Sequence changes in a minibinder against the protease Prp

The target is the ribosomal processing cysteine protease Prp from a Clostridiales bacterium.

Target sequence: MTVIRMLGTREHYTGFEVSGHADAGEKGYDIVCAAISFLATTCANALESVANVKMSATQKDGYLKANAAQTNERTQTILRTFYQGAQDLSQTYPQHVRLIETSN

Starting binder sequence: GSDDDDEEFEEILARLAKAFKKFLKEAKDSGDYAEAAQKFARDAEETLEEVEENGEFDEDTKKLIDFVRKFIKFFKKFAEKAEEEKEG

A model of the two together, with the target as the first chain:
């Protein structure tokens, strides 16, 4: 199961965290992993290159964390887009994806 | 950039997010991941072509287009791999 966590608050996202991504052995899981990789990688790159903010990123096997050091209108649009995609993933593939929203 | 550039940026992301949601639903409903991935790549590419026809891009929007194109290629390769698994 892949866990996706939003960082920051619902009104002011700062980043996201993806863990448990390297679940081996299930063929159907490959499409879910591809979808998560597309969403996370595209949004992380957009934060750095399109929103022009400094990124704090950690990446290792089955784990990606991306956090914007500064926020602006574009970081919020990108992170709301990430949230929408993550929500769609968790609703479409609830046995494979869990979205943890910020507590506030 | 101006406020108009931010509105175009937001529209591109919203349209791509909608295509992504359609892809997830079609992949689940049909079980044909190869076809669903190819449809997503086509929908995303059409979005980018429309933006390029209609848009005056700032540099930041061009970078978004470039990143999306890289991941369109990723999904095409994934669809080819899934098709091979069906044949095997």
């Amino acid at each position: 199961m892949t866990v996706i966590r939003m960082l920051g608050t619902r009104e002011h996202y700062t980043g996201f965290e993806v863990s448990g991504h390297a679940d081996a052995g299930e063929k159907g899981y490959d499409i879910v992993c591809a979808a998560i990789s597309f969403l996370a990688t595209t949004c992380a790159n957009a934060l750095e290159s399109v929103a022009n903010v400094k990124m704090s990123a950690t990446q290792k096997d089955g784990y990606l964390k991306a956090n914007a050091a500064q926020t602006n209108e574009r970081t919020q649009t990108i992170l709301r887009t990430f949230y929408q995609g993550a929500q769609d993933l968790s609703q479409t593939y609830p046995q494979h994806v869990r979205l943890i929203e910020t507590s506030n | 950039g101006s406020d108009d550039d931010d509105e175009e940026f937001e529209e591109i992301l919203a349209r791509l997010a909608k295509a992504f949601k359609k892809f997830l639903k079609e992949a689940k409903d049909s079980g044909d991941y190869a076809e669903a991935a190819q449809k997503f790549a086509r929908d995303a590419e059409e979005t980018l072509e429309e933006v390029e026809e209609n848009g005056e891009f700032d540099e930041d929007t061009k970078k978004l287009i470039d990143f999306v194109r890289k991941f369109i290629k990723f999904f095409k390769k994934f669809a080819e791999k899934a098709e091979e698994e069906k044949e095997g």

All structures and changes in binding described here are computational predictions, not experimental observations.

Mutant 1. K28→I, in the binder's first helix, comes out behind the starting design in the prediction. It exchanges a flexible, positively charged side chain for a branched hydrophobic one. Neither sequence can be placed on the target with confidence, so there are no contacts to explain the difference. The starting design remains the incumbent, the best sequence so far and the parent of the next mutant.

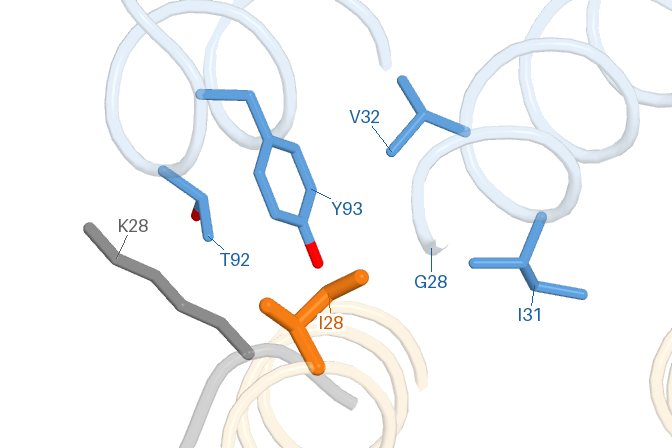
K28→I near target I31, T92 and Y93, with the old side chain in gray, the new one in orange and target residues in blue. The close-ups each come from a single predicted structure, whose polar contacts are dashed; the text follows the consensus of the predictions, so the two can differ.

Mutant 2. L13→M/A17→N/I72→L is predicted to improve binding, and the binder now takes up a defined position on the target. In the first helix, M13 lies against target T77 and T81, while N17 meets T81 and Q84. L72, in the third helix, only grazes target F38. A pliable methionine and a polar asparagine plausibly suit this partly polar target helix, although no single mutation can be given the credit. All three are carried forward.

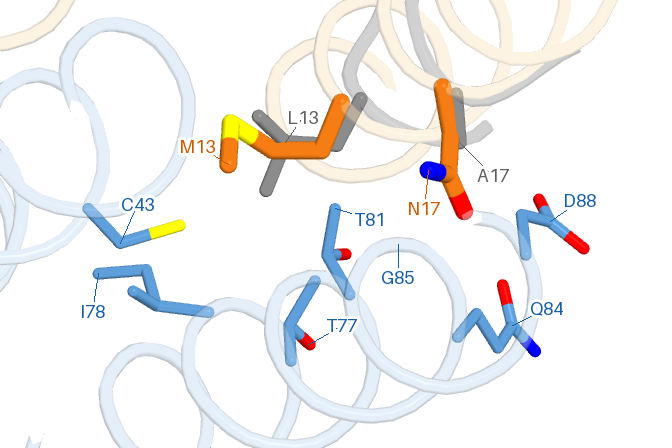
L13→M and A17→N, shown with target T77, I78, T81 and Q84.

Mutant 3. F9→L is predicted to be tolerated, with essentially no change. From the first helix, F9 rests on target V50, R74, T77 and I78. Leucine keeps all of these except T77, which binder M13 also stops touching. A smaller hydrophobic side chain thus seems sufficient to cover V50 and I78. With nothing gained, the incumbent keeps F9.

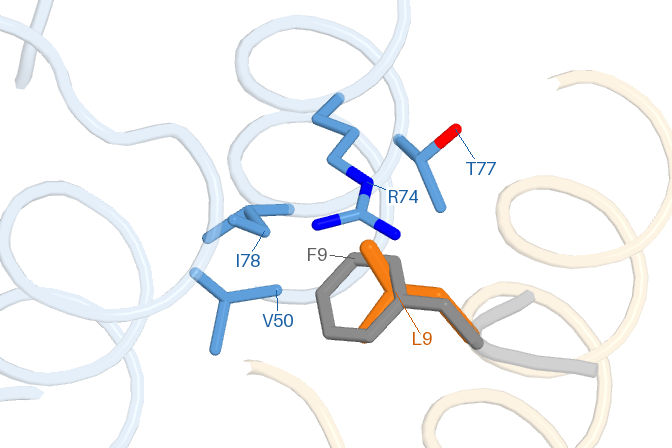
F9→L among target V50, R74, T77 and I78.

Mutant 4. D58→V/F75→H is predicted to weaken binding, and the model no longer settles on a binding position. In the incumbent, loop residue D58 forms a salt bridge with target R74, and F75 in the third helix covers target A34. Valine cannot pair with a charge, and histidine brings polar nitrogens to a nonpolar contact. Either could be responsible, and neither is kept.

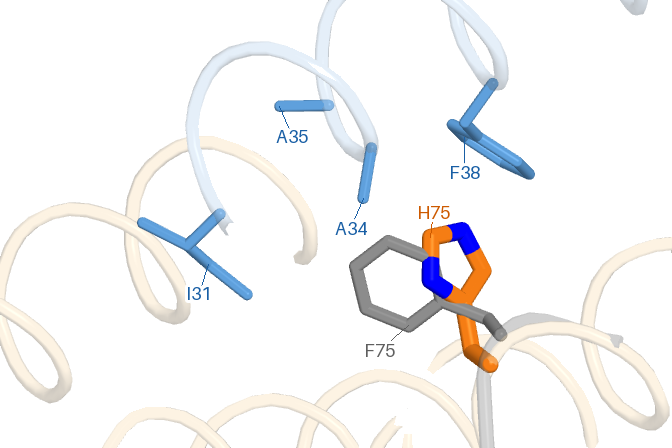
F75→H beside target I31, A34, A35 and F38.

Mutant 5. With A82→L, the binder comes out ahead in the prediction. This alanine, late in the third helix, makes no lasting contact with the target, whereas leucine just reaches target I31. The longer side chain may extend the hydrophobic edge of the interface, though so light a touch is only a partial explanation. L82 joins the incumbent.

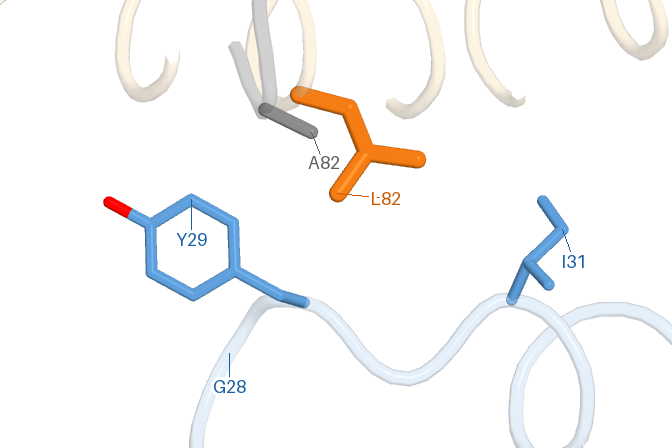
A82→L near target G28, Y29 and I31.

Mutant 6. G1→N/E85→A is predicted to stabilize the complex. Binder position 1 stays clear of the target as either residue. At the end of the third helix, E85 has no consistent partner, but A85 sits against target Y29, and binder F78 and K81 now pack on that tyrosine too. Removing a long, charged side chain may let the helix close onto the target loop, although a contribution from N1 cannot be excluded. Both mutations are retained.

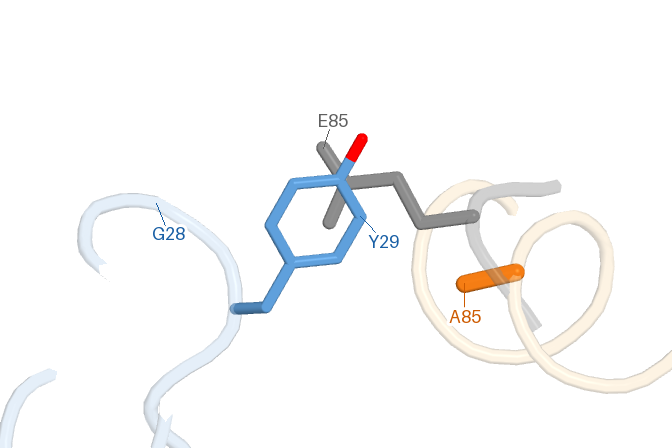
E85→A next to target G28 and Y29.

Mutant 7. F20→M/K28→F, both in the first helix, is predicted to be severely damaging, and leaves the binder's placement uncertain. In the incumbent, F20 fits among target A35, F38, G85 and L89. K28 lies along target T92 and Y93, with a backbone hydrogen bond to Y93. Methionine may fill the hydrophobic hollow less well than a ring, or phenylalanine may fit poorly in place of the lysine. The pair is dropped without these possibilities being separated.

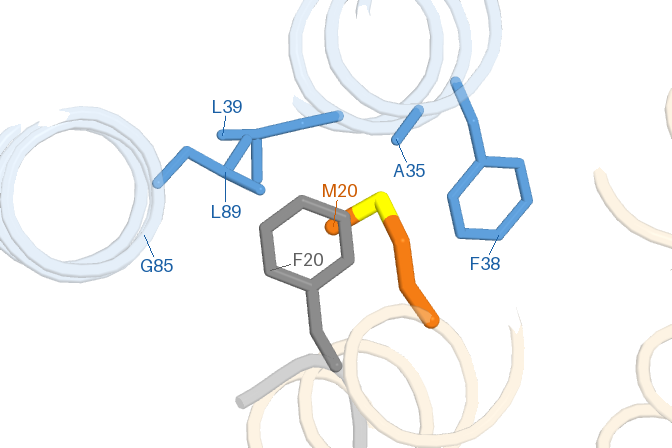
F20→M surrounded by target A35, F38, L39, G85 and L89.

Mutant 8. K76→R falls far behind in the prediction. The mutation preserves the positive charge, and neither side chain at this third-helix position stays in contact with the target. Farther along the helix, however, F78, K81 and L82 all lose their packing on target Y29, while L82 gains contact with I31. This suggests an indirect shift of the helix end, but the contacts do not show why arginine would cause it. K76 stays.

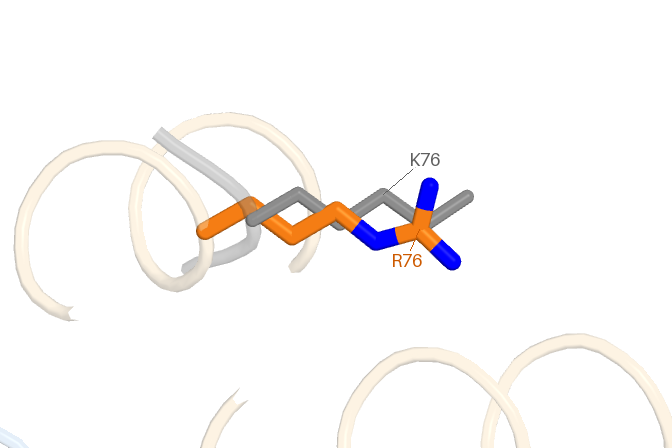
K76→R, with no target residue close enough to be drawn.

Mutant 9. L72→F/F75→Y is predicted to impair binding greatly, and no reliable arrangement of the complex emerges. In the incumbent's third helix, L72 brushes target F38 and F75 rests on A34. Both replacements are larger, so crowding is possible, and tyrosine adds a hydroxyl that would need a partner if buried. As with histidine in mutant 4, a more polar ring at 75 accompanies a predicted loss, but each case includes another mutation. The incumbent is unchanged.

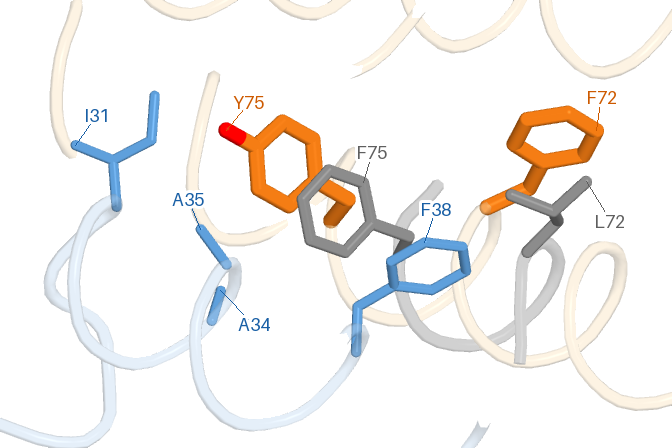
L72→F and F75→Y, shown with target I31, A34, A35 and F38.

Mutant 10. K21→N/F78→R is predicted to destabilize the complex sharply, again without a dependable binding position. K21 in the first helix lies against target D88, and asparagine shortens it and removes a complementary charge. F78 in the third helix spreads over target Y29, D30, I31 and A34. Although arginine could in principle pair with D30, it is probably a poor cover for the nonpolar part of this patch. Both mutations are discarded.

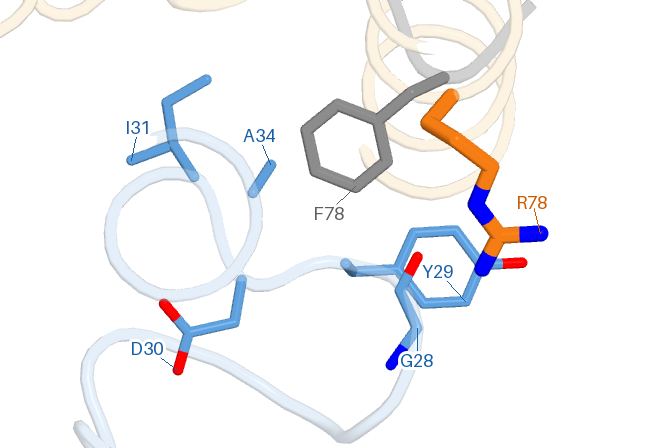
F78→R near target Y29, D30, I31 and A34, with the mutant overlaid on the incumbent's pose.

Mutant 11. For D5→E/L82→Y, the prediction is much weaker binding. Either acid at position 5, early in the first helix, only skims target R74. Tyrosine at 82 packs on target Y29 just as leucine does, and binder L72 even gains packing on target F38. These contacts do not account for the drop. The incumbent keeps D5 and L82.

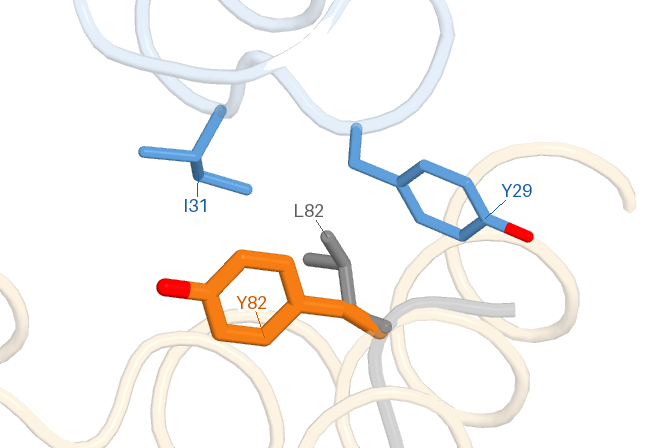
L82→Y beside target Y29 and I31.

Mutant 12. E10→A/Q38→F is predicted to be advantageous. In the first helix, E10 lies against target T77, which the shorter alanine hardly reaches. Binder position 38, in the second helix, has no persistent target contact before or after. No added contact explains the gain. Alanine favors helices, and phenylalanine might improve packing within the binder, but both ideas are conjecture. This mutant becomes the incumbent.

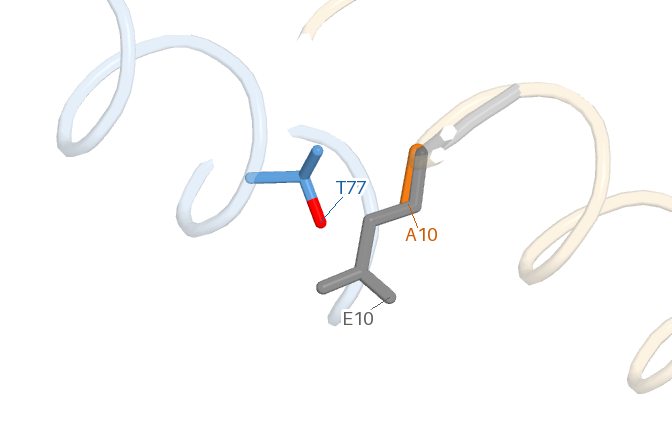
E10→A next to target T77.

Mutant 13. D5→S/F71→G comes out behind in the prediction. Where D5 has only a faint contact with target R74, serine forms hydrogen bonds to it, including one through the backbone. In the third helix, however, F71 packs on target S37 and F38, and glycine retains only a trace of the F38 contact. Binder V68 also leaves that ring as L72 moves onto it. Losing a large side chain, and introducing helix-weakening glycine, probably outweighs the new hydrogen bonds. Neither mutation is adopted.

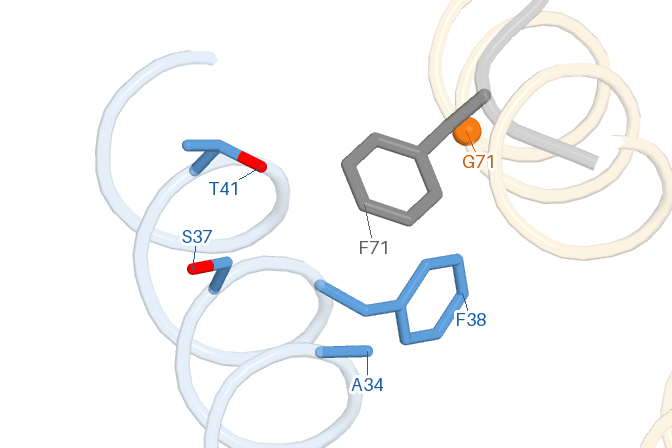
F71→G opposite target A34, S37, F38 and T41.

Mutant 14. K63→R/F78→M, both in the third helix, is predicted to weaken binding substantially. Arginine gives up the marginal contact of K63 with target S49. Methionine keeps target I31 and A34 but misses Y29 and D30, which F78 also covers. Binder A85 leaves Y29, and hydrogen bonds from binder K28 to target Y93 and from binder K81 to target G28 disappear, although binder F75 gains packing on target F38. Together with mutant 10, this suggests that a broad ring at 78 helps hold the target loop, though neither mutant tests it alone. The incumbent stands.

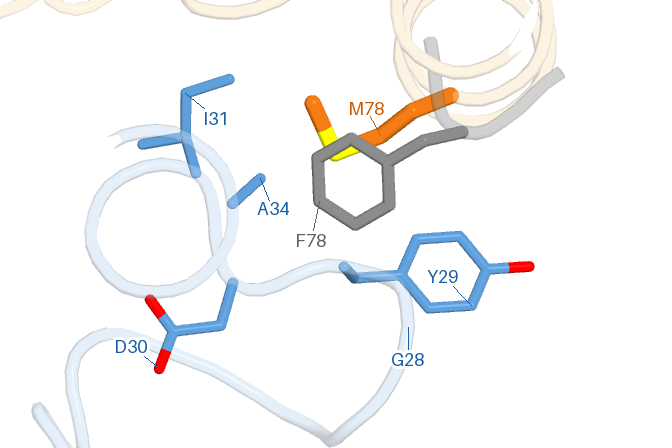
M78 and the F78 it replaces, shown with target Y29, D30, I31 and A34.

Mutant 15. M13→H is predicted to be highly damaging, and the binder loses its well-defined placement. In the incumbent, this first-helix methionine nestles against target I78 and T81. Histidine is more rigid and more polar, so it probably cannot follow that surface or satisfy its ring nitrogens there. Because it is the only mutation, the predicted loss belongs to this position. M13 is kept.

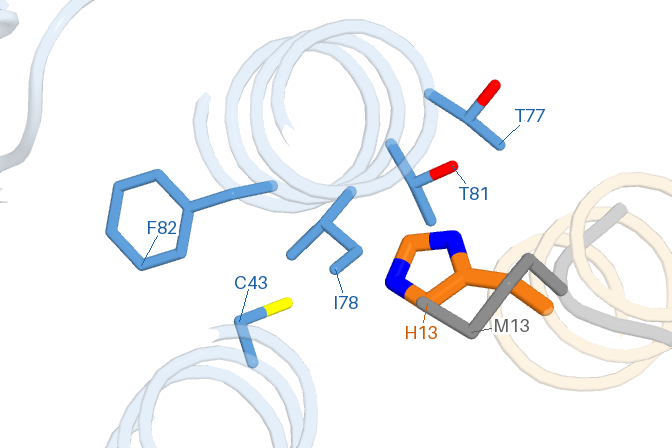
M13→H near target C43, T77, I78, T81 and F82, with the mutant overlaid on the incumbent's pose.

Mutant 16. K28→Y/D58→Y is predicted to impair binding. Y28 preserves the packing on target T92 and Y93 and the backbone hydrogen bond to Y93, but lacks the lysine's hydrogen bond to the T92 backbone. Y58 loses the salt bridge to target R74, which binder D60 takes over. Binder K81 and A85 also come away from the target's G28–Y29 loop. The tyrosines seem to replace specific polar interactions without adding useful packing, and both are rejected.

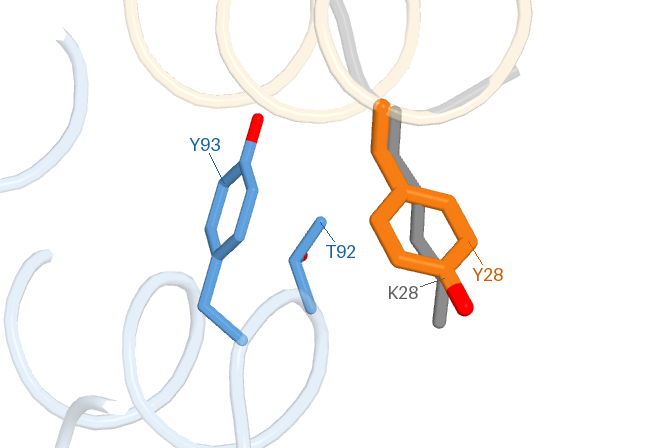
K28→Y beside target T92 and Y93.

The best design is mutant 12, which carries G1→N/E10→A/L13→M/A17→N/Q38→F/I72→L/A82→L/E85→A. It comes out far ahead of the starting design in the prediction and has a confidently modelled interface.

Final binder sequence: NSDDDDEEFAEIMARLNKAFKKFLKEAKDSGDYAEAAFKFARDAEETLEEVEENGEFDEDTKKLIDFVRKFLKFFKKFAEKLEEAKEG

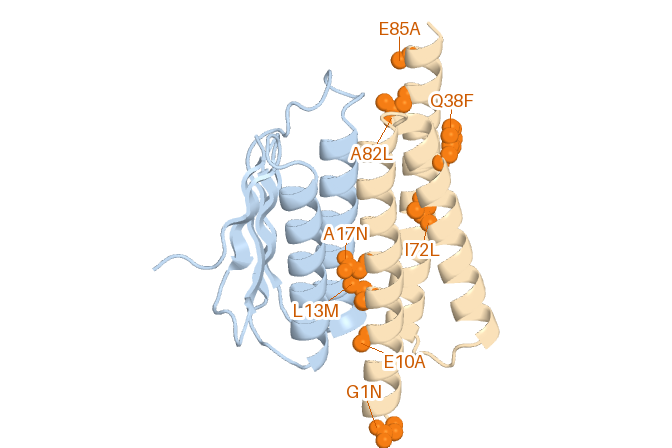
The final complex, with the target in pale blue, the binder in pale orange and side chains that differ from the start as orange spheres.

Against this target, the predictions favor a broad hydrophobic face built mainly from the binder's first and third helices. The first helix needs a nonpolar side chain at 9, where phenylalanine and leucine both serve, and does much better with methionine than histidine at 13. Its F20 and L24 cover the surface around target L89. On the third helix, L64 and F67 lie along the target stretch from T41 to V50, while phenylalanines at 71, 75 and 78 cover the stretch from Y29 to F38. Leucine at 82 and a small residue at 85 complete the packing on target Y29.

Around this core, the favored design keeps acidic D6 and D58 paired with target R74, N17 against target T81 and Q84, K21 beside target D88, and K28 hydrogen-bonded to the backbone of target T92. The predictions argue against polar or charged substitutions in the hydrophobic face, against shrinking its central rings, and against disturbing the packing on target Y29, although much of this evidence comes from paired mutations. Even a conservative exchange away from the interface, such as K76→R, can carry a large predicted cost.